Our target is a NIF system FeS cluster assembly NifU C-terminal domain-containing protein, with this sequence: MKSRIIQSLEGIRPALQFDGGDVELVVVDEVEKSVTVRLRGACACCPGAQATLEYGVARAIRQAVPEIKEVKAVI

Our starting binder is an antibody Fv, a pair of heavy-chain and light-chain variable domains: VH: QVELVQSGAEVKKPGESLKISCKGSGYTFGLDVMGWVRQAPGKGLEWMGEIFIPISNIEYSPSFQGQVTISADKSISTAYLQWSSLKASDTAMYYCARIQIKHISFEYWGQGTLVTVSS VL: DIALTQPASVSGSPGQSITISCTGTSSNIRDYNWVSWYQQHPGKAPKLMIYEVSKRPSGVSNRFSGSKSGNTASLTISGLQAEDEADYYCSSRTGSSRQFVFGGGTKLTVL

Co-folded model of the target and the binder:
């Protein structure tokens, strides 16, 4: 689970980095089926952070690991 | 300068297949989202679906799920919209439009491809 | 399935201000900032005028402004000009959903 999430995030990092942002994996909760990430740079600014989380990061994680129920961000 | 150039107008009969294209230039094609929007004659805009190109992730409007196929080819910076069997009700203008991840709006639009399906 | 409701038409005289409304729900307008507005002249592709409720893209006149209150977003055009005569569409996404919706469109006539 965790390794597939890491690989999926690597697939989208160039798109985020082009816009001056980035993403880091913080924790995978395999029991609750949730993933916590940290958004970096331009992607961390509200409201852009919510768009990046929902539209980019969560989309990538759920495609790679469809059983994930929730994707969250921390600062 | 970002530019989206769509394939030319099409005149088709019911039951024929069709694949229309949208070629992007002036940006890194493989890093963004390409959406497809339909506008029937005299009608409003309808979102059909979109592709998040970096991971080939496709989302369809429920109204268009199973009706069309969205795809992209990064090697030639081109997105596609495809029907296996056209209907007269598919007569419309079809736009491609690009979204940057952070803005989630259609900032750049193609010129449109008019598709006419008549018996 | 979240509809956005716009008036079918609005009109104004040159130099006046007009407002076009876009009414949705808590899940696509009130609680989120994904509202956009598009201008479409006859025979032309739509043009983005406002994104994230109130932001203007580069090259869009400051005569165009956006806002929201509750479940209603608004596009305001000040100093109305003949070239503003067009169709205007609002759009939004649902909160955690990736679904996108356009409003039905509003025809602006400049008298």
């Amino acid at each position: 689970m965790k390794s597939r999430i890491i690989q999926s995030l690597e697939g989208i990092r160039p798109a985020l980095q082009f816009d001056g942002g980035d993403v880091e994996l913080v924790v995978v909760d395999e029991v609750e089926k949730s993933v916590t990430v940290r958004l970096r740079g331009a992607c961390a600014c509200c409201p852009g952070a919510q768009a990046t989380l929902e539209y980019g990061v969560a989309r990538a994680i759920r495609q790679a690991v469809p059983e994930i129920k929730e994707v969250k961000a921390v600062i | 300068q970002v530019e989206l150039v769509q394939s030319g107008a099409e005149v088709k009969k019911p039951g024929e297949s069709l694949k229309i294209s949208c070629k992007g230039s002036g940006y890194t094609f493989g890093l963004d989202v390409m959406g497809w929007v339909r506008q029937a004659p005299g009608k409003g805009l309808e979102w059909m679906g979109e592709i998040f190109i970096p991971i080939s992730n496709i989302e369809y409007s429920p109204s268009f799920q199973g009706q069309v196929t969205i795809s992209a080819d990064k090697s030639i910076s081109t997105a596609y919209l495809q029907w296996s069997s056209l209907k007269a009700s598919d007569t419309a203008m079809y736009y491609c439009a690009r979204i940057q991840i952070k803005h989630i709006s259609f900032e750049y639009w193609g010129q449109g491809t008019l598709v006419t399906v008549s018996s | 399935d979240i509809a956005l409701t716009q008036p079918a038409s609005v009109s104004g005289s040159p130099g006046q201000s007009i407002t076009i409304s876009c009414t949705g729900t808590s899940s696509n307008i009130r609680d989120y900032n994904w509202v956009s507005w598009y201008q479409q002249h006859p025979g032309k592709a739509p043009k983005l005028m406002i994104y994230e409720v109130s932001k203007r893209p580069s090259g869009v006149s400051n005569r165009f402004s956006g806002s929201k209150s509750g479940n209603t977003a608004s596009l305001t055009i000040s100093g109305l000009q003949a070239e503003d005569e067009a169709d205007y569409y609002c759009s939004s996404r649902t909160g955690s959903s990736r679904q996108f919706v356009f409003g039905g469109g509003t025809k602006l006539t400049v008298l």

Every structure and binding verdict here comes from computation, with no experiment behind it. Residues are numbered sequentially along each chain, rather than by an antibody convention.

Let's begin with the site, which is largely helical. Target Y55 sits among heavy-chain V33, E50, I99, I101 and I104 and light-chain R93. Next to it, the second heavy-chain binding loop, CDR-H2, meets target I12, R59, A60 and Q63. On one flank, heavy-chain L31 rests against target P14, A15 and F18. On another, light-chain W34 covers target Q50 and A51. In each round we make a mutation in the best design so far, the incumbent, and compare the two.

Round one is light-chain G95R, in CDR-L3, where the glycine only grazes target E54. The predicted call: better, so this becomes the incumbent. The arginine lies against target E54 and forms a salt bridge with it, while light-chain F100 gains a contact with target Y55. The charge pairing may help. But glycine is unusually flexible, and simply giving this position a side chain could steady the loop.

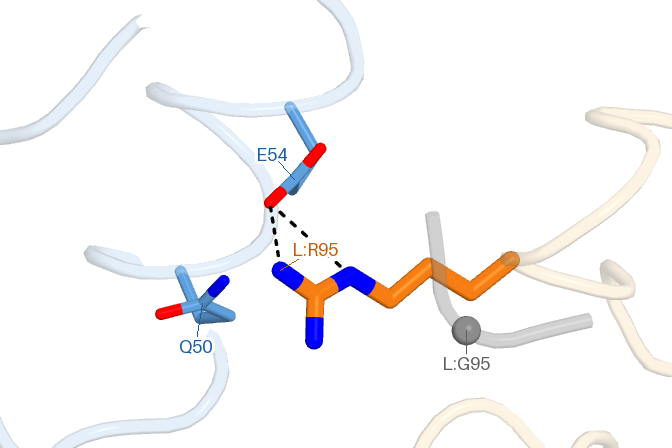
Light-chain G95R beside target Q50 and E54, with the old side chain in gray, the new one in orange and target residues in blue. The close-ups each come from a single predicted structure, whose polar contacts are dashed; some don't hold up in repeat predictions, and the text doesn't count them.

Round two takes us to CDR-H1 for heavy-chain T28P. The threonine has no consistent contact with the target. When proline is introduced into the incumbent, predicted binding improves, and we keep it. The proline ring settles against target F18. It probably helps by covering part of that hydrophobic side chain, and its restricted backbone may also hold the loop in shape.

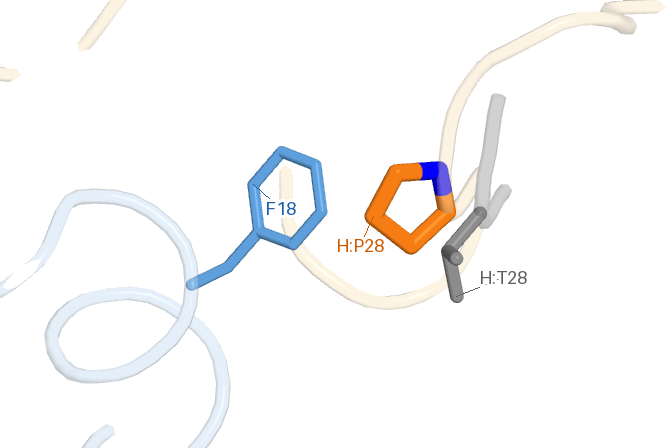
Heavy-chain T28P beside target F18.

Round three is heavy-chain Q100S, in CDR-H3, where the glutamine just brushes target Y55. After this mutation, the computed affinity is about the same, and the incumbent stays. Serine brushes the tyrosine too, which suggests that the longer side chain adds little at the interface.

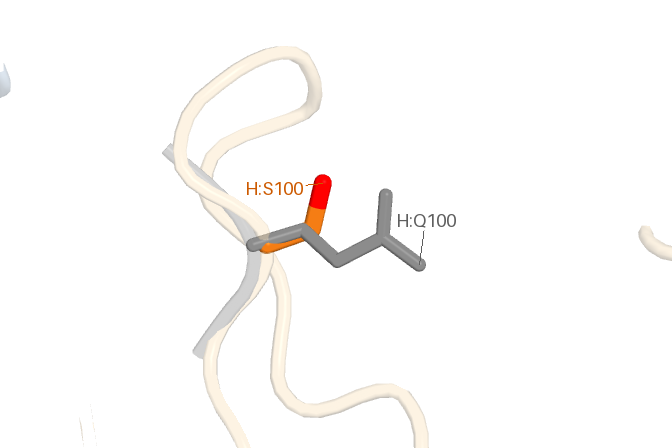
Heavy-chain Q100S, with no target residue close enough to be drawn.

In round four we return to CDR-H1 with heavy-chain D32H. The aspartate makes no lasting contact with the target. The modelled verdict: better, and H32 is carried forward. The histidine lies against target F18, joining heavy-chain P28 and L31, and heavy-chain F52 picks up target A15. A ring is plausibly a more suitable neighbor for phenylalanine than a carboxylate, which prefers to stay in water.

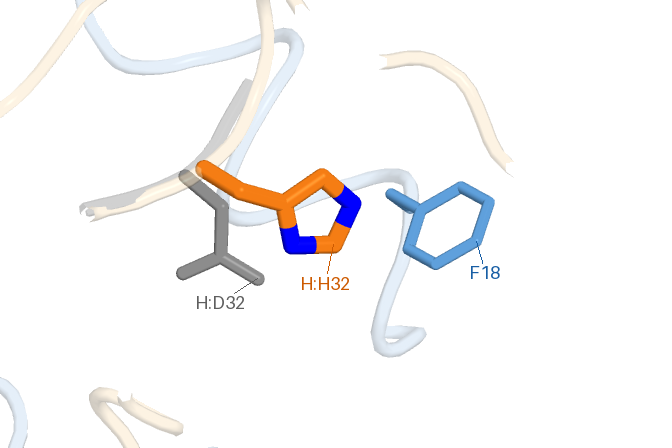
Heavy-chain D32H beside target F18.

Round five tries heavy-chain Q100S again, now with that histidine in place. Here the glutamine lightly touches target D19 as well as Y55. When serine goes in, predicted binding is essentially unchanged, so we retain glutamine. Serine keeps only the faint touch on Y55, and light-chain N33 loses contact with target P47. In both backgrounds, then, the choice between these polar residues seems unimportant.

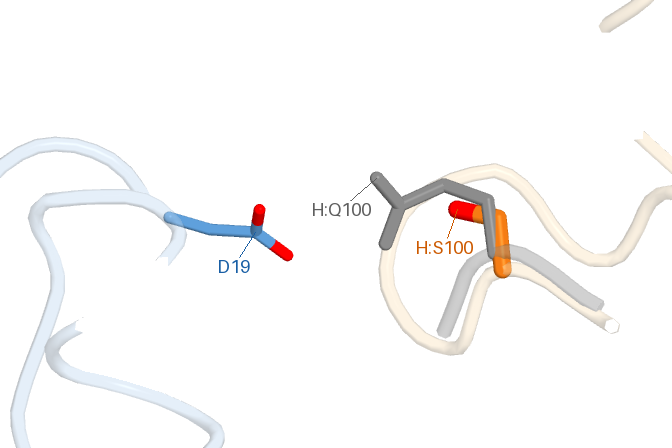
Heavy-chain Q100S near target D19.

Round six is light-chain W34N, in CDR-L1. The tryptophan spreads across target Q50, A51 and E54. After the swap, the expected affinity is about the same, and the incumbent stands. Asparagine barely reaches target A51. Heavy-chain V33 also loses target Y55, and target R59 loses both its packing with heavy-chain E50 and its salt bridge with heavy-chain E59. The contacts don't explain why so much can go at no apparent cost.

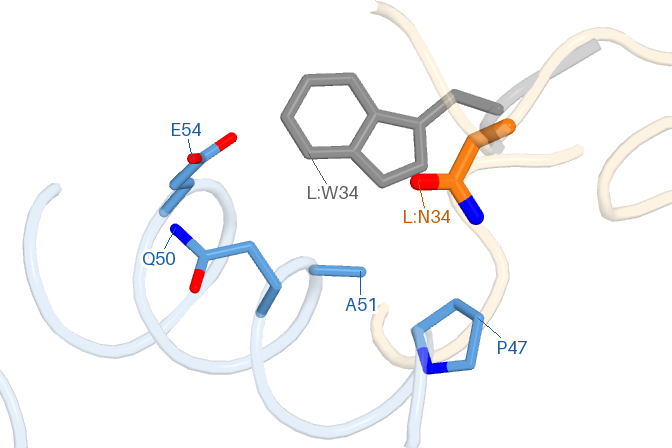
Light-chain W34N with target P47, Q50, A51 and E54.

Round seven stays in that loop with light-chain Y32L. The tyrosine leans on target Q50. The predicted call: no real difference, so tyrosine remains. Leucine finds no stable contact with the target, from which we might infer that this touch on Q50 is worth little.

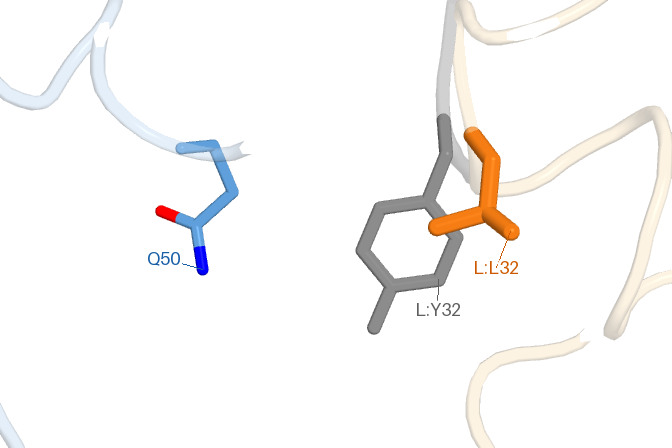
Light-chain Y32L near target Q50.

Round eight is heavy-chain I55N, in CDR-H2. The isoleucine nestles against target G11, I12 and A60, and makes a backbone hydrogen bond with target Q63. When asparagine takes its place, modelled binding is weakened, and we keep isoleucine. The asparagine hydrogen bonds to Q63, but the packing is gone, and heavy-chain F52 loses target A15. The two side chains are similar in size, so the likely problem is chemistry: a polar amide is a poor cover for a nonpolar patch.

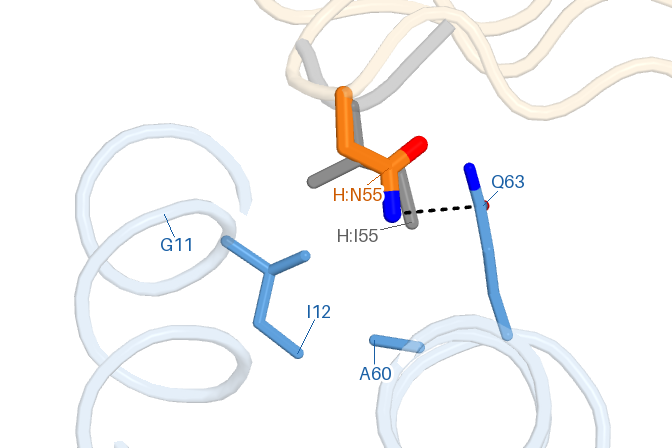
Heavy-chain I55N with target G11, I12, A60 and Q63.

Round nine is light-chain W34R, again replacing the tryptophan over target Q50, A51 and E54. After this mutation, the predicted affinity is lower, and the incumbent holds. Arginine lies against target G48 and A51 and hydrogen bonds to the G48 backbone. Meanwhile, heavy-chain L31 loses target F18, and heavy-chain V33 loses target Y55. Since asparagine is tolerated here, losing the tryptophan ring is unlikely to be the whole story. Perhaps the long, charged side chain disturbs how the binder sits.

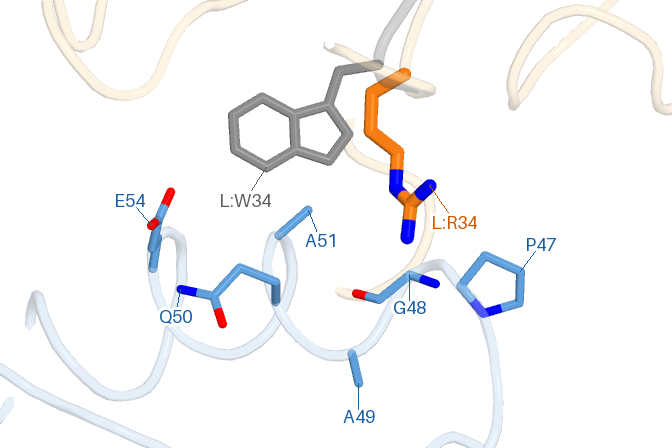
Light-chain W34R with target P47, G48, A49, Q50, A51 and E54.

Round ten is light-chain R95K. The arginine, you'll recall, rests on target E54 and forms a salt bridge with it. The computed verdict: about level, and arginine stays. Lysine reproduces both interactions, as we might expect from another long, positive side chain, so nothing unique to arginine seems necessary.

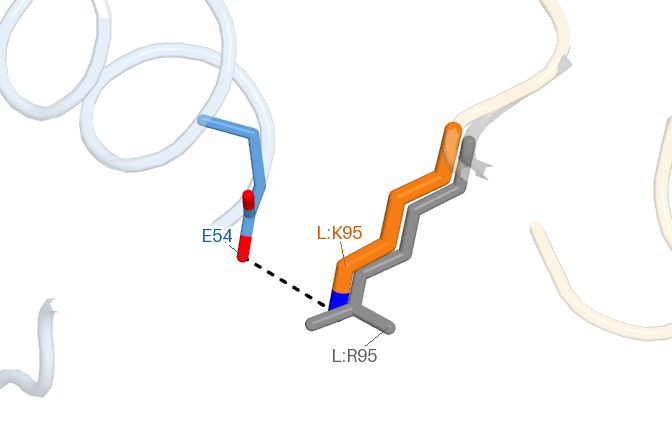
Light-chain R95K beside target E54.

Round eleven, light-chain R95S, exchanges that same partner of target E54 for a small, neutral residue. When serine enters the incumbent, predicted binding is left essentially unchanged, and we stay with arginine. Serine scarcely reaches E54, and the salt bridge is gone. Think back to round one. If arginine, lysine and serine perform alike, that gain may owe more to replacing glycine than to pairing charges.

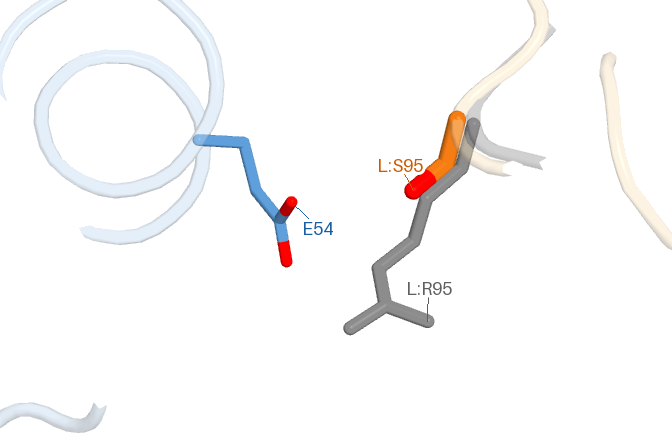
Light-chain R95S beside target E54.

Round twelve is heavy-chain S56T, in CDR-H2, where the serine skims target Q63. After the mutation, the modelled affinity is much the same, so the incumbent is retained. Threonine makes the same marginal contact, and its extra methyl group apparently finds nothing useful to cover.

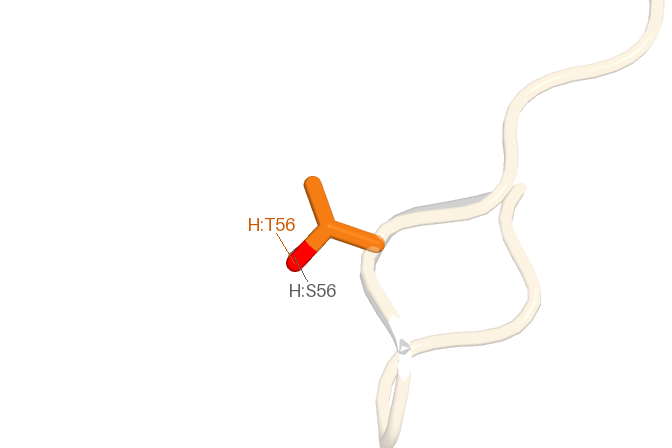
Heavy-chain S56T, with no target residue near enough to be drawn.

Round thirteen is heavy-chain K102Y, in CDR-H3. The lysine makes glancing contacts with target D19, A42, G48, A51 and T52. The predicted call: far worse, and lysine stays. Tyrosine presses against target L16 and D19 and hydrogen bonds to the L16 backbone. Now consider what happens around target Y55. It loses heavy-chain V33, along with both the packing and the hydrogen bond from heavy-chain E50, and gains contacts with light-chain W34, T94 and R98. A reasonable reading is that the rigid ring cannot fit where the flexible lysine does, and shifts the center of the interface. Removing a positive charge near target D19 may add to the cost.

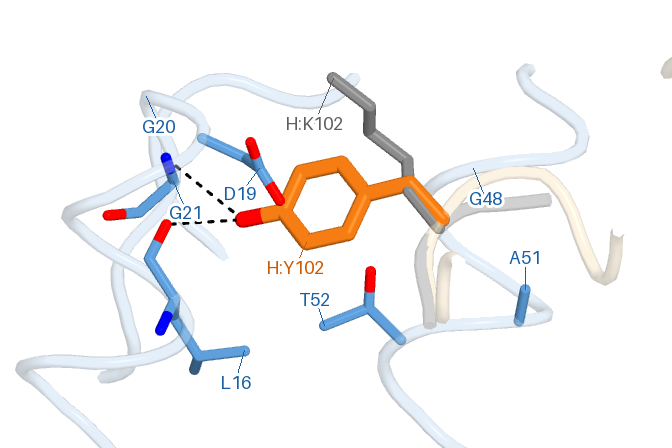
Heavy-chain K102Y with target L16, D19, G20, G21, G48, A51 and T52.

Round fourteen is light-chain Y32F, which removes the hydroxyl from the tyrosine resting on target Q50. When phenylalanine is introduced, computed binding hardly changes, and the incumbent continues. The new ring has no persistent target contact, and light-chain W34 loses target E54. Neither loss appears to matter much.

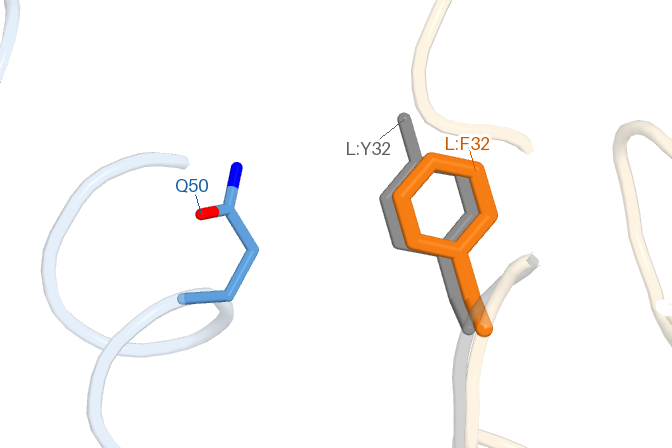
Light-chain Y32F near target Q50.

Round fifteen, light-chain Y32S, takes away the whole ring beside target Q50. Afterward, the predicted affinity is about the same, and we keep tyrosine. Serine doesn't engage the target reliably, and packing is lost between heavy-chain V33 and target Y55, and between heavy-chain E50 and target R59. With leucine, phenylalanine and serine all tolerated, this looks like a permissive edge position.

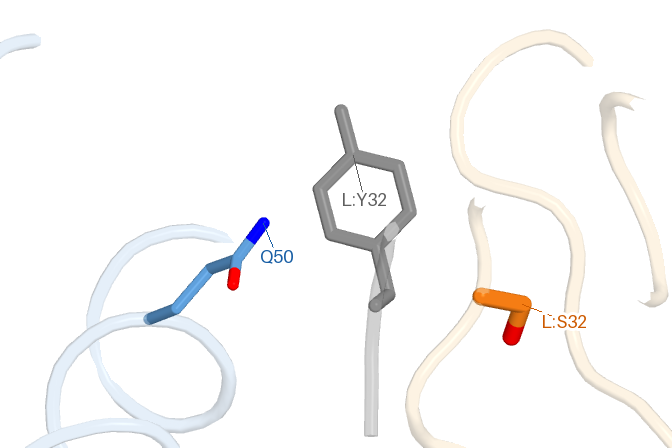
Light-chain Y32S near target Q50.

Round sixteen is heavy-chain E59R, in CDR-H2. The glutamate forms a salt bridge with target R59, which happens to share its number. The modelled call: worse, so glutamate remains. The new arginine lies against the target's arginine, bringing two positive charges together, and heavy-chain L31 loses target F18. The salt bridge also disappears in round six without a clear penalty, so the added repulsion is probably an important part of the cost.

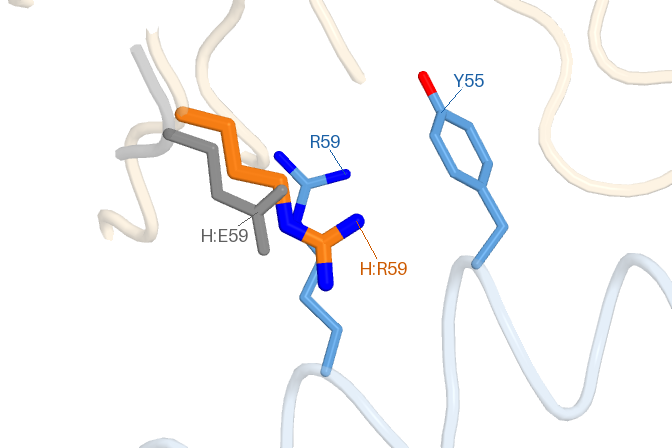
Heavy-chain E59R with target Y55 and R59.

Round seventeen is light-chain W34Y, a different aromatic in place of the tryptophan on target Q50, A51 and E54. When tyrosine is introduced, expected binding is essentially unchanged, and the incumbent stays. Tyrosine rests against target P47, Q50 and A51 and hydrogen bonds to the backbones of P47 and A51. Elsewhere, heavy-chain V33 loses target Y55, heavy-chain E59 loses its salt bridge, and light-chain N33 loses target P47. Gains and losses may cancel, or, as asparagine suggests, this position may simply accept a range of neutral residues.

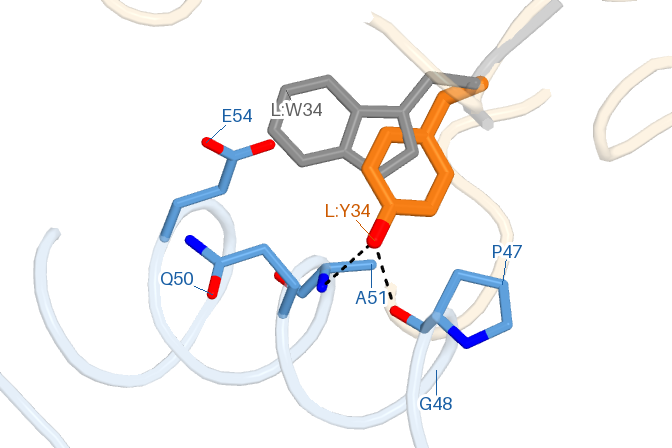
Light-chain W34Y with target P47, G48, Q50, A51 and E54.

The best design overall is therefore the incumbent from round four, carrying light-chain G95R and heavy-chain T28P and D32H. It is predicted to bind far better than the start, and its interface is modelled with confidence.

Here is its sequence: VH: QVELVQSGAEVKKPGESLKISCKGSGYPFGLHVMGWVRQAPGKGLEWMGEIFIPISNIEYSPSFQGQVTISADKSISTAYLQWSSLKASDTAMYYCARIQIKHISFEYWGQGTLVTVSS VL: DIALTQPASVSGSPGQSITISCTGTSSNIRDYNWVSWYQQHPGKAPKLMIYEVSKRPSGVSNRFSGSKSGNTASLTISGLQAEDEADYYCSSRTRSSRQFVFGGGTKLTVL

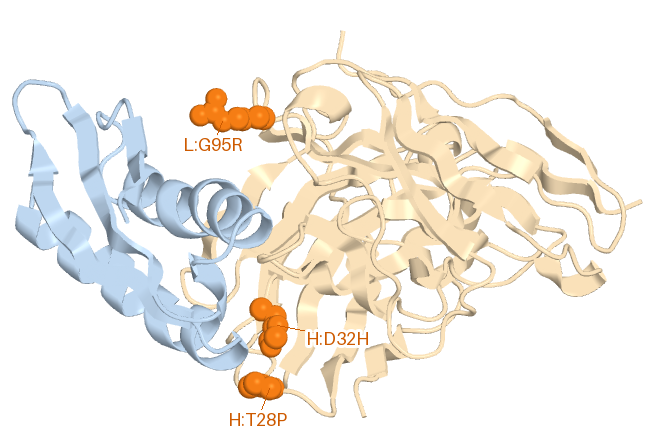
The whole final complex, with the target in pale blue, the binder in pale orange and the side chains that differ from the start as orange spheres.

So what does this target want from a binder? The predictions favor covering its nonpolar surfaces. Around target F18, they favor the rings of heavy-chain P28 and H32 alongside L31. Against target G11, I12 and A60, they favor a hydrophobic side chain, heavy-chain I55. At the center, the best model surrounds target Y55 with heavy-chain V33, I99, I101 and I104 and light-chain R93 and F100. Heavy-chain E50 makes polar links to target Y55 and R59, and heavy-chain N57 to target R59 and Q63. Those central residues are never mutated here, so their importance is inferred from the structure.

The predictions also favor a flexible lysine at heavy-chain 102, a glutamate at heavy-chain 59, and a side chain in place of glycine at light-chain 95, where arginine, lysine and serine fare alike. They leave some freedom at light-chain 32 and heavy-chain 56 and 100, and among the neutral residues tried at light-chain 34. They steer us away from a polar amide at heavy-chain 55, a positive charge facing target R59, arginine at light-chain 34 and, most strongly, a bulky tyrosine at heavy-chain 102.